# Nanobody substitutions at a helical site on a GIY-YIG protein

The target was a GIY-YIG domain-containing protein from the Bacteroidota/Chlorobiota group, and the binder was a 122-residue nanobody.

Target sequence: MDAHIYILCSKSLNKFYTGSTELEPTKRLELHLNKVYGNEKFTSIANDWELYYQHLCSNIRQAKLIENHIKKMKSRVYIQNLKKYPEIMTKLLLRYPGSSR

Starting nanobody: QVQLVESGGGLVQPGGSLRLSCAASGFTSSILWMTWVRQAPGKGPEWIADIFKGFAFIRDDSTKGRFTISRDNAKNTLYLQMTSLKPEDTALYYCTADTRVPGRPGALRSYRGPGTQVTVSS

Co-folded model of the target and the binder:
């Protein structure tokens, strides 16, 4: 089952949001925006979330491992480098194969 | 000619520390990634940590916070600081370096050194 690692950005908040999904990332973005209108979290503060980055993963397990890795870096510069240097994701996909043998 | 040379291995007692070095020379293309990998007898290779443009990636489940990766400001020398060493850390430790393949975005060309032996034994 295919999955995606994705990153959203908000210019109004000047923030990134990293996630993983088995949906198409644009459909996942719509779900986040619906929660902005109907939920109390700080994501309700902005309605300008846009898709910043996405990449296909072999399955949701791989996508989740990569999501956790990116979140541990806690770095905007690292997120910007993911987009600027495709070699980062090449390495991450090899690092986190997503399936046992 | 391209060369990676590891050093700093040896025999150490459990609980000891070692600092491994990997000196890179002869590269005409920029090195994007440098990685420490270890391989114990009868096991497959296990990546430990790598570094890309100052960002360190450390495999938490195998090191449990005992290893630190760093790079010399003079460039092209990679270090692995190992502390609280255990017999399970016994392996050949080698570094790799990856360069970009011109004209192929996202592709990497990899180079490997001969490695340095780390043996943790009482």
């Amino acid at each position: 089952m295919d999955a995606h690692i994705y990153i959203l950005c908000s210019k109004s908040l000047n923030k990134f949001y990293t996630g993983s999904t088995e949906l198409e990332p644009t459909k996942r973005l719509e779900l986040h925006l619906n929660k902005v209108y109907g939920n109390e979290k700080f994501t309700s503060i902005a309605n300008d979330w846009e898709l910043y980055y996405q990449h296909l993963c072999s399955n949701i397990r791989q996508a989740k491992l990569i999501e956790n890795h990116i979140k541990k870096m806690k770095s905007r510069v690292y997120i910007q480098n993911l987009k600027k240097y495709p070699e980062i994701m090449t390495k991450l996909l090899l690092r986190y194969p997503g399936s046992s043998r | 000619q391209v060369q990676l040379v590891e050093s700093g291995g040896g025999l150490v007692q459990p609980g000891g520390s070692l600092r491994l070095s990997c000196a890179a020379s002869g590269f005409t293309s920029s090195i994007l990634w440098m990685t420490w990998v270890r391989q114990a007898p009868g096991k497959g290779p296990e990546w430990i940590a790598d570094i890309f443009k100052g960002f360190a990636f450390i495999r938490d489940d195998s090191t449990k916070g005992r290893f630190t990766i760093s790079r010399d400001n003079a460039k092209n020398t990679l270090y692995l600081q190992m502390t609280s060493l255990k017999p399970e850390d016994t392996a050949l430790y080698y570094c790799t370096a990856d360069t970009r393949v011109p004209g192929r975005p996202g592709a990497l060309r990899s180079y490997r050194g001969p490695g340095t032996q780390v043996t943790v034994s009482s």

The target's site was mostly helical, with a nonpolar and aromatic surface (Met73, Val77, Tyr78, Tyr85, Ile88) beside the charged Glu87, Lys91 and Arg95. The nanobody met it mainly through its three binding loops, CDR1 to CDR3. Numbering is sequential along each chain; every residue named from 69 to 96 is the target's, and the rest are the binder's.

All structures and outcomes here were computed predictions, not measurements. Each trial modified the best design so far, called the reference.

## 1. Lysine 53 to proline, serine 110 to alanine

Lys53 in CDR2 rested against the target's Tyr85, while Ser110 in CDR3 had no steady partner. The pair was predicted to be tolerated, and the reference stayed. Pro53 only grazed Tyr85 and Ala110 remained free, suggesting that the lysine's contact contributed little.

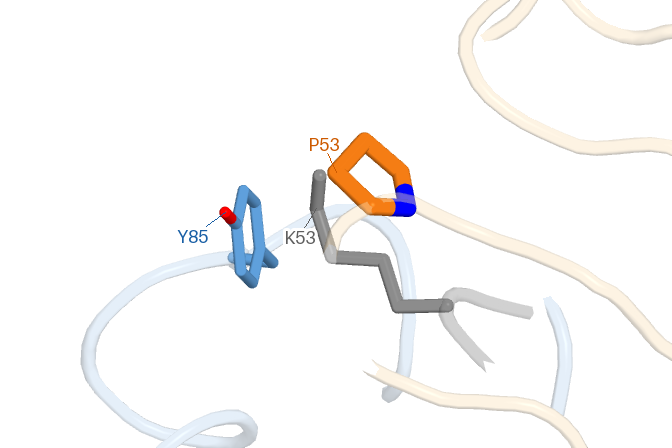
Lysine 53 to proline beside Tyr85, with the old side chain gray, the new one orange and the target's residues blue. Each close-up shows one of several predicted models, with close polar atoms joined by dashes; the discussion ignores those that don't recur across predictions.

## 2. Glycine 106 to isoleucine

The backbone of Gly106 in CDR3 hydrogen-bonded to the target's Glu87 and Thr90. Predicted affinity was essentially unchanged, so the substitution was not kept. Ile106 leaned on Thr90 instead, perhaps compensating for the lost bonds.

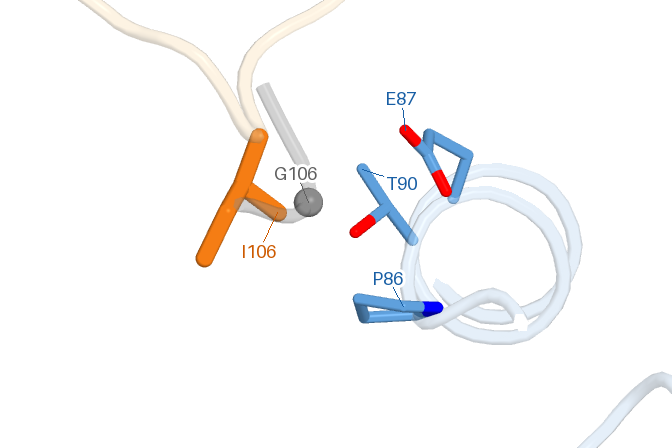
Glycine 106 to isoleucine, with the target's Pro86, Glu87 and Thr90.

## 3. Aspartate 50 to glutamine, arginine 100 to aspartate

Asp50 in CDR2 formed a salt bridge with the target's Arg95, as did Arg100 in CDR3 with Glu87. Predicted affinity was far lower, and no reliable pose emerged. Neutralizing one bridge and setting an acid opposite Glu87 could each have hurt, but their effects were not separated.

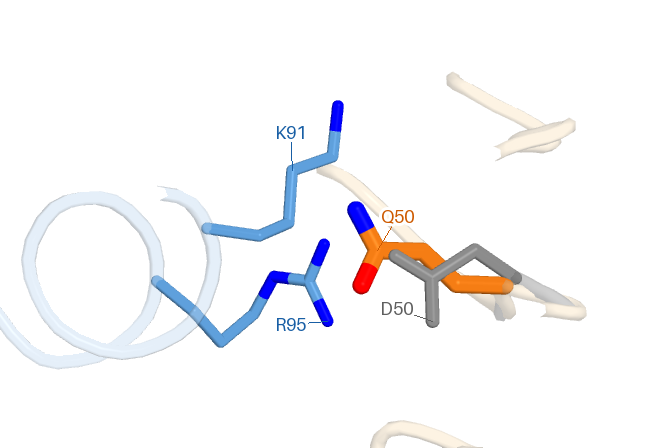
Aspartate 50 to glutamine, laid onto the reference pose near the target's Lys91 and Arg95.

## 4. Tryptophan 33 to tyrosine

Trp33 in CDR1 lay against the target's Ile88 and Lys91. The modelled interface improved, and this variant became the reference. Tyr33 kept both partners, while the binder's Leu108 gained Lys91 and Phe57 traded Tyr78 for Lys72. A smaller ring probably fitted better between the isoleucine and the lysine's hydrocarbon stem.

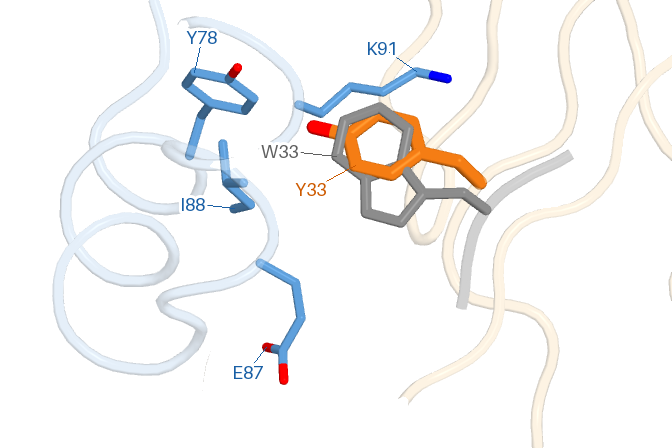
Tryptophan 33 to tyrosine among the target's Tyr78, Glu87, Ile88 and Lys91.

## 5. Leucine 108 to valine

Leu108 in CDR3 touched the target's Glu87, Thr90 and Lys91. The substitution was predicted to diminish binding sharply, and the nanobody could not be placed with confidence. Valine is shorter and branches nearer the backbone, so it may have failed to reach the helix.

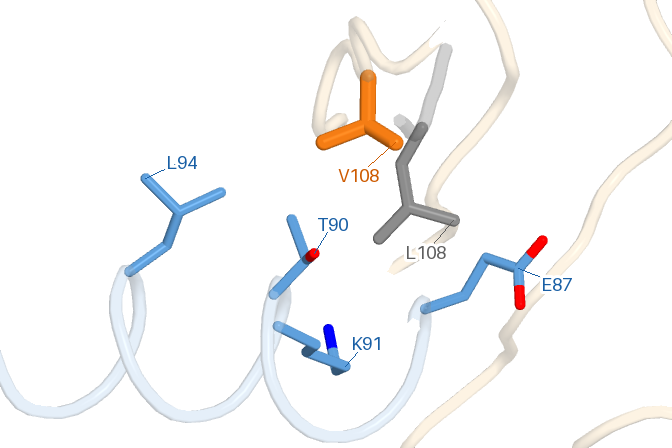
Leucine 108 to valine, with the target's Glu87, Thr90, Lys91 and Leu94.

## 6. Phenylalanine 57 to methionine, isoleucine 58 to tyrosine

In CDR2, Phe57 contacted the target's His69, Lys72 and Met73, whereas Ile58 made no lasting contact. Predicted affinity was higher, and both substitutions entered the reference. Met57 kept His69 and otherwise turned to Leu92, Arg95 and Tyr96. Its flexibility may have helped, although Tyr58, still without a partner, could have acted indirectly.

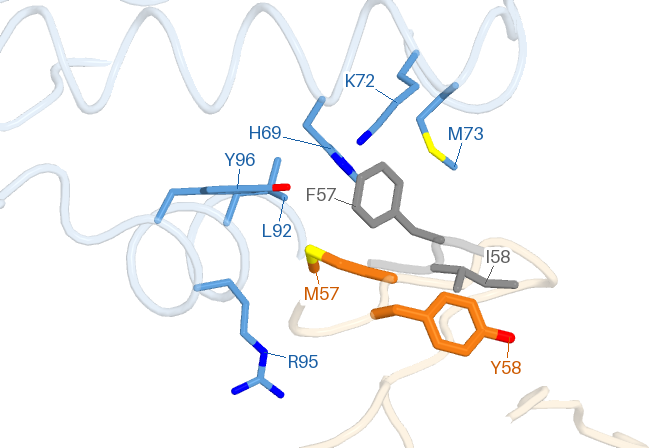
Phenylalanine 57 to methionine and isoleucine 58 to tyrosine, with the target's His69, Lys72, Met73, Leu92, Arg95 and Tyr96.

## 7. Methionine 57 to tryptophan, threonine 99 to glutamate

Met57 sat among the target's His69, Leu92, Arg95 and Tyr96; Thr99 in CDR3 had no steady partner. Predicted affinity held about level, leaving the reference in place. The pose shifted, with Trp57 on Met73, Tyr78 and Ile88 and Glu99 unengaged. The binder's Phe55 lost Met73, Ser75 and Tyr78, so gains and losses may have cancelled.

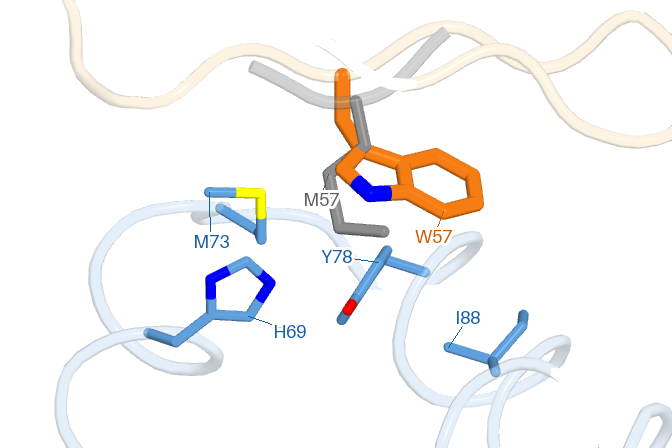
Methionine 57 to tryptophan near the target's His69, Met73, Tyr78 and Ile88, with the old binder laid onto the new pose.

## 8. Glycine 106 to lysine

Gly106 now hydrogen-bonded through its backbone to the target's Thr90 alone. Lysine was predicted to be severely damaging and left the pose uncertain. Since isoleucine had been tolerated in an earlier reference, lysine's charge or length was a likelier cause than the mere loss of glycine.

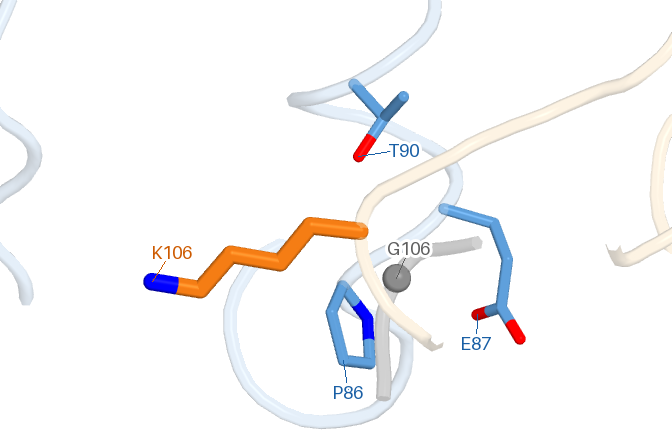
Glycine 106 to lysine, with the target's Pro86, Glu87 and Thr90.

## 9. Tyrosine 33 to tryptophan

Tyr33 rested on the target's Ile88 and Lys91. The modelled interface deteriorated, in agreement with trial 4. Trp33 kept both partners and added Glu87, so fit apparently mattered more than extra contact.

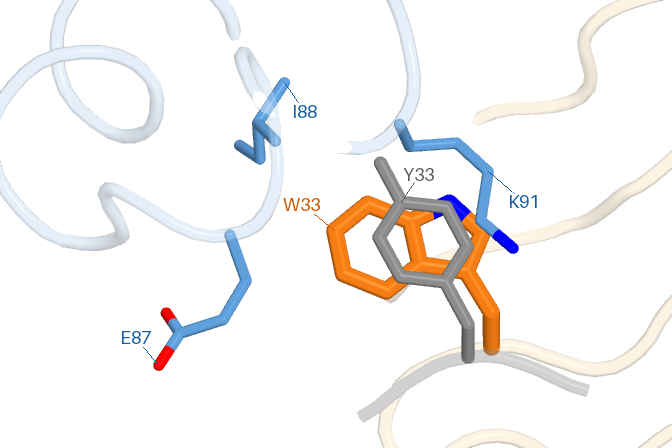
Tyrosine 33 to tryptophan beside the target's Glu87, Ile88 and Lys91.

## 10. Leucine 32 to tyrosine, aspartate 98 to glutamate

Leu32 in CDR1 touched the target's Glu87, and Asp98 in CDR3 formed a salt bridge with Lys91. Together the substitutions were predicted to diminish binding greatly. Glu98 kept the bridge, but Tyr32 disengaged, the pose moved, and the binder's Phe55 lost Met73, Ser75 and Val77. Either larger side chain might have displaced the nanobody.

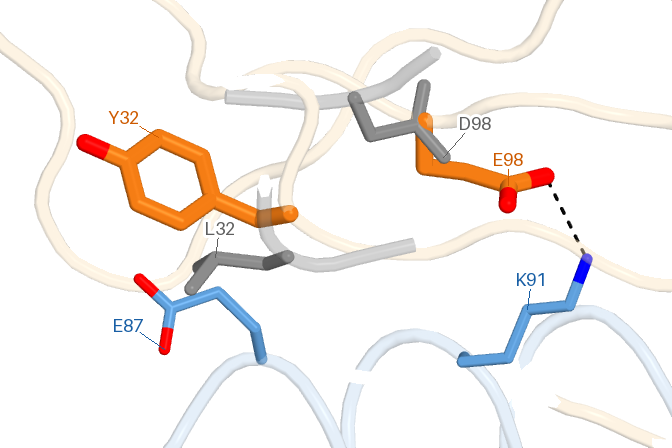
Aspartate 98 to glutamate and leucine 32 to tyrosine, with the target's Glu87 and Lys91.

## 11. Tyrosine 33 to isoleucine

The ring of Tyr33 spanned the target's Ile88 and Lys91. With isoleucine, predicted affinity was lower. Ile33 reached only Lys91, and the binder's Met57 lost Arg95 and Tyr96. Smaller was therefore not always better, and a single flat ring seemed to suit this position.

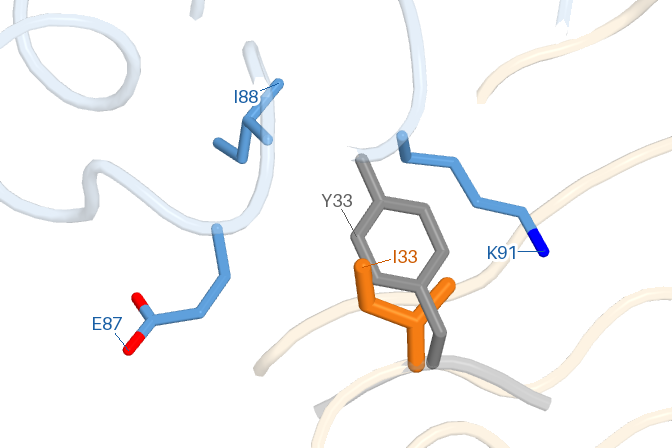
Tyrosine 33 to isoleucine beside the target's Glu87, Ile88 and Lys91.

## 12. Tyrosine 33 to phenylalanine, lysine 53 to leucine, methionine 57 to tryptophan, arginine 109 to glutamate

On the target, Tyr33 touched Ile88 and Lys91, Lys53 touched Tyr85, and Met57 touched His69, Leu92, Arg95 and Tyr96. Arg109 in CDR3 had no steady partner. The combination was predicted to boost binding and became the reference.

Phe33 kept the same partners without a hydroxyl, Leu53 added Asn81, and Trp57 lay against His69, Tyr78, Lys91 and Leu92. Glu109 stayed free, while the binder's Asp50 gained Lys91 and Leu108 lost it. Better nonpolar packing was a plausible cause, but no substitution could be credited alone.

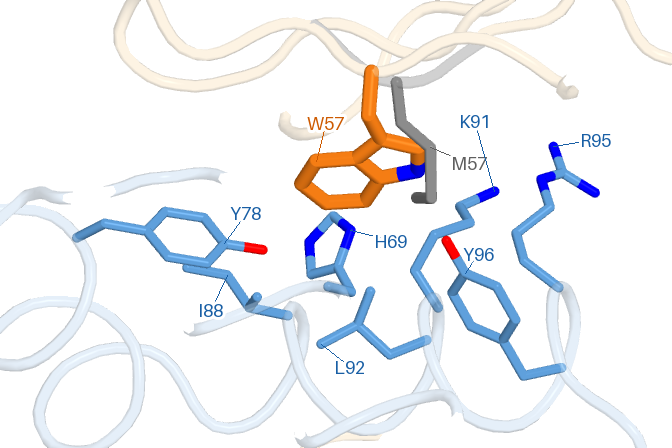
Methionine 57 to tryptophan among target residues including His69, Tyr78, Lys91 and Leu92.

## 13. Leucine 32 to proline, phenylalanine 33 to tyrosine, phenylalanine 55 to tryptophan, leucine 108 to isoleucine

Leu32 met the target's Glu87, Phe33 met Ile88 and Lys91, and Leu108 met Glu87 and Thr90. Phe55 in CDR2 covered Met73, Ser75, Val77 and Tyr78. The modelled interface deteriorated badly. Pro32 lost its contact, Tyr33 lost Ile88, Trp55 exchanged Ser75 for Asn81, and Ile108 kept its partners. Proline may have distorted CDR1, though any of the substitutions could have contributed.

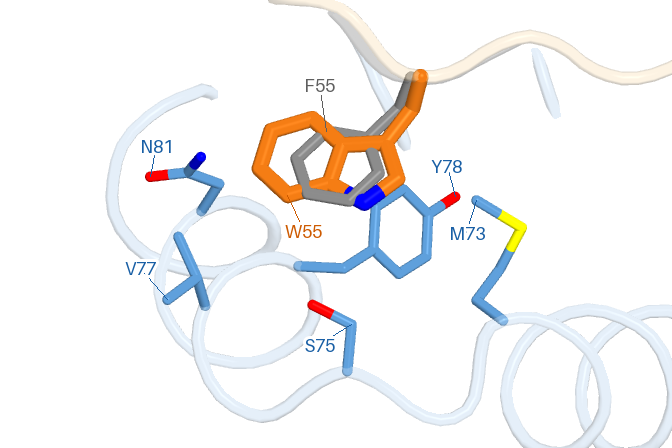
Phenylalanine 55 to tryptophan, with the target's Met73, Ser75, Val77, Tyr78 and Asn81.

## 14. Phenylalanine 33 to tryptophan, tyrosine 58 to glutamate

Phe33 sat on the target's Ile88 and Lys91, and Tyr58 made no lasting contact. Predicted affinity was much lower. Neither position changed partners, but the binder's Asp50 lost Lys91, Leu53 lost Asn81 and Trp57 swapped Tyr78 for Met73. The larger ring may have unsettled its neighbours, although an effect of Glu58 could not be excluded.

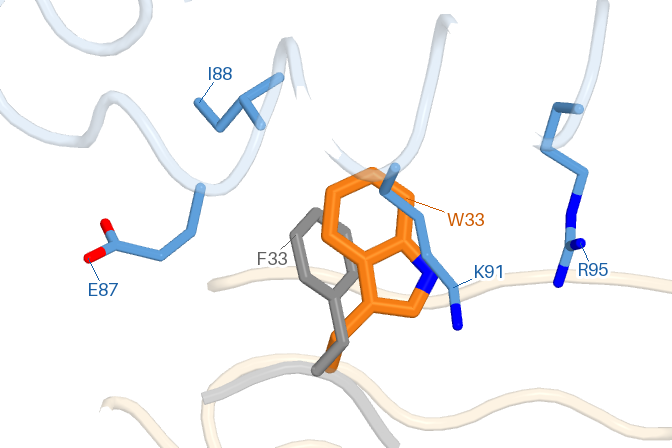
Phenylalanine 33 to tryptophan, with the target's Glu87, Ile88, Lys91 and Arg95.

## 15. Aspartate 98 to tryptophan

Asp98 paired its charge with the target's Lys91. The substitution was predicted to be damaging. Trp98 lay against Lys91 and Leu94, and the binder's Asp50 formed a salt bridge to Lys91. These gains apparently did not replace the small, well-placed acid.

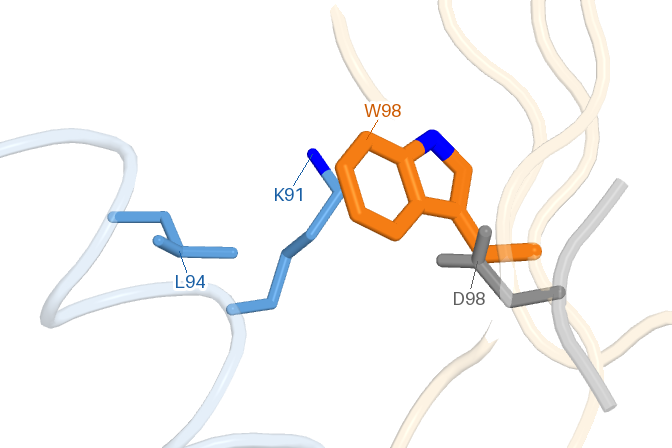
Aspartate 98 to tryptophan beside the target's Lys91 and Leu94.

## 16. Phenylalanine 33 to tryptophan

Phe33, against the target's Ile88 and Lys91, was this time replaced alone. Predicted affinity fell steeply. Trp33 retained both partners, but Asp50 again lost Lys91 and Leu53 again lost Asn81. Tryptophan thus sufficed for a large predicted loss without the Glu58 of trial 14, probably through crowding.

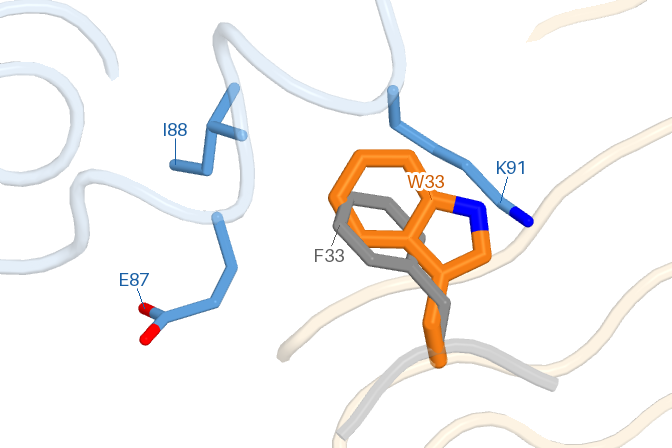
Phenylalanine 33 to tryptophan beside the target's Glu87, Ile88 and Lys91.

## 17. Tryptophan 57 to serine

Trp57 spanned the target's His69, Tyr78, Lys91 and Leu92. Serine was predicted to diminish binding. It merely brushed His69, Met73 and Arg95, and was presumably too small and polar to cover this broad surface.

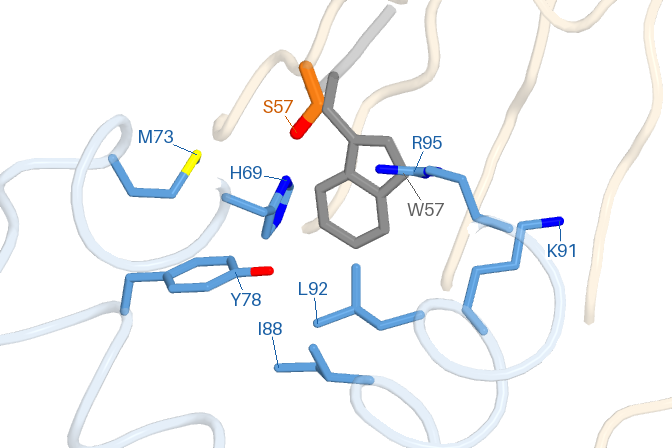
Tryptophan 57 to serine among target residues including His69, Met73, Tyr78, Lys91, Leu92 and Arg95.

## 18. Phenylalanine 55 to serine

Phe55 nestled against the target's Met73, Ser75, Val77 and Tyr78. The modelled interface deteriorated severely. Ser55 held none of these contacts, and the binder's Trp57 lost His69. The ring had probably anchored CDR2 by burying this largely nonpolar patch.

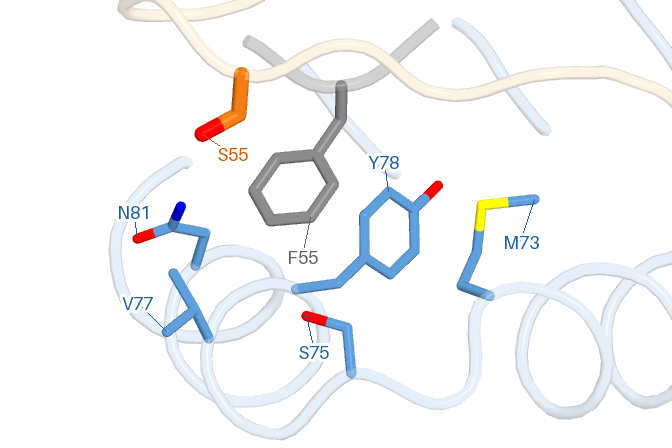
Phenylalanine 55 to serine, with the target's Met73, Ser75, Val77, Tyr78 and Asn81.

## 19. Leucine 32 to aspartate, aspartate 50 to arginine, alanine 107 to arginine, leucine 108 to tyrosine

Leu32 and Leu108 contacted the target's Glu87, which Ala107 in CDR3 only grazed; Leu108 also met Thr90. Asp50 touched Lys91 and bridged to Arg95. The set was predicted to be highly damaging and gave no dependable pose from which to read contacts. Repulsion was plausible, with Asp32 introduced near Glu87 and Arg50 near Lys91 and Arg95.

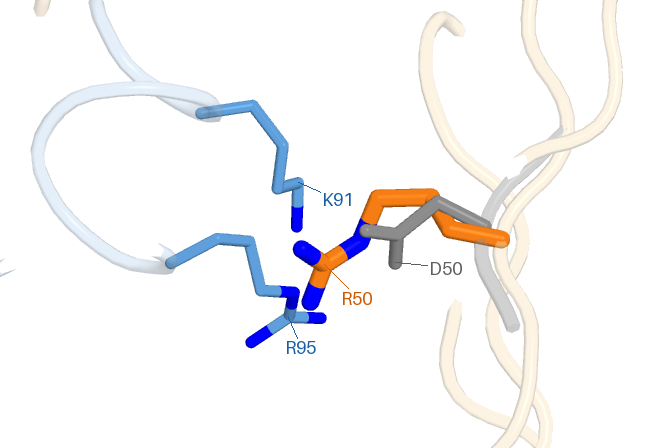
Aspartate 50 to arginine, laid onto the reference pose near the target's Lys91 and Arg95.

## The final design

The best design was the variant from trial 12, which differed from the start by Phe33, Leu53, Trp57, Tyr58 and Glu109. Its predicted affinity was far higher than the start's, and its interface was modelled with confidence.

Final nanobody: QVQLVESGGGLVQPGGSLRLSCAASGFTSSILFMTWVRQAPGKGPEWIADIFLGFAWYRDDSTKGRFTISRDNAKNTLYLQMTSLKPEDTALYYCTADTRVPGRPGALESYRGPGTQVTVSS

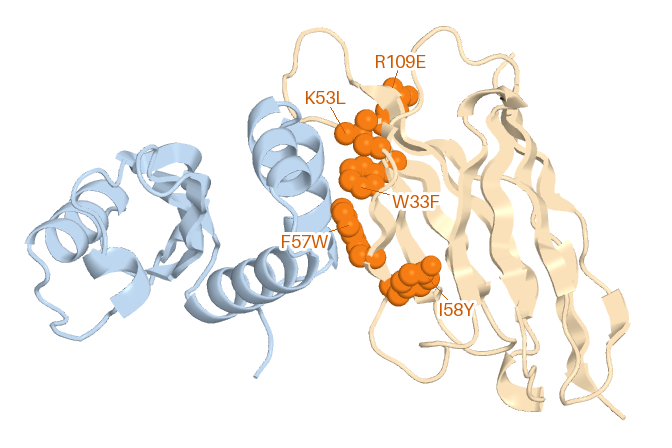
The final complex, with the target pale blue, the binder pale orange and side chains that differ from the start as orange spheres.

## What this target wants from a binder

The predictions favored a single aromatic ring at binder position 33, against the target's Ile88 and Lys91. In CDR2 they favored phenylalanine at 55 over Met73, Val77 and Tyr78, and a sizeable nonpolar side chain at 57 near His69 and Leu92. In CDR3, leucine at 108 suited the surface of Glu87 and Thr90.

Around this packing, the predictions favored complementary charges: the binder's Asp50, Asp98 and Arg100 opposite the target's Arg95, Lys91 and Glu87, respectively. Of these, only Asp98 was substituted alone.

They disfavored tryptophan or isoleucine at 33, serine at 55 or 57, tryptophan at 98, lysine at 106, valine at 108, and combinations that set like charges face to face.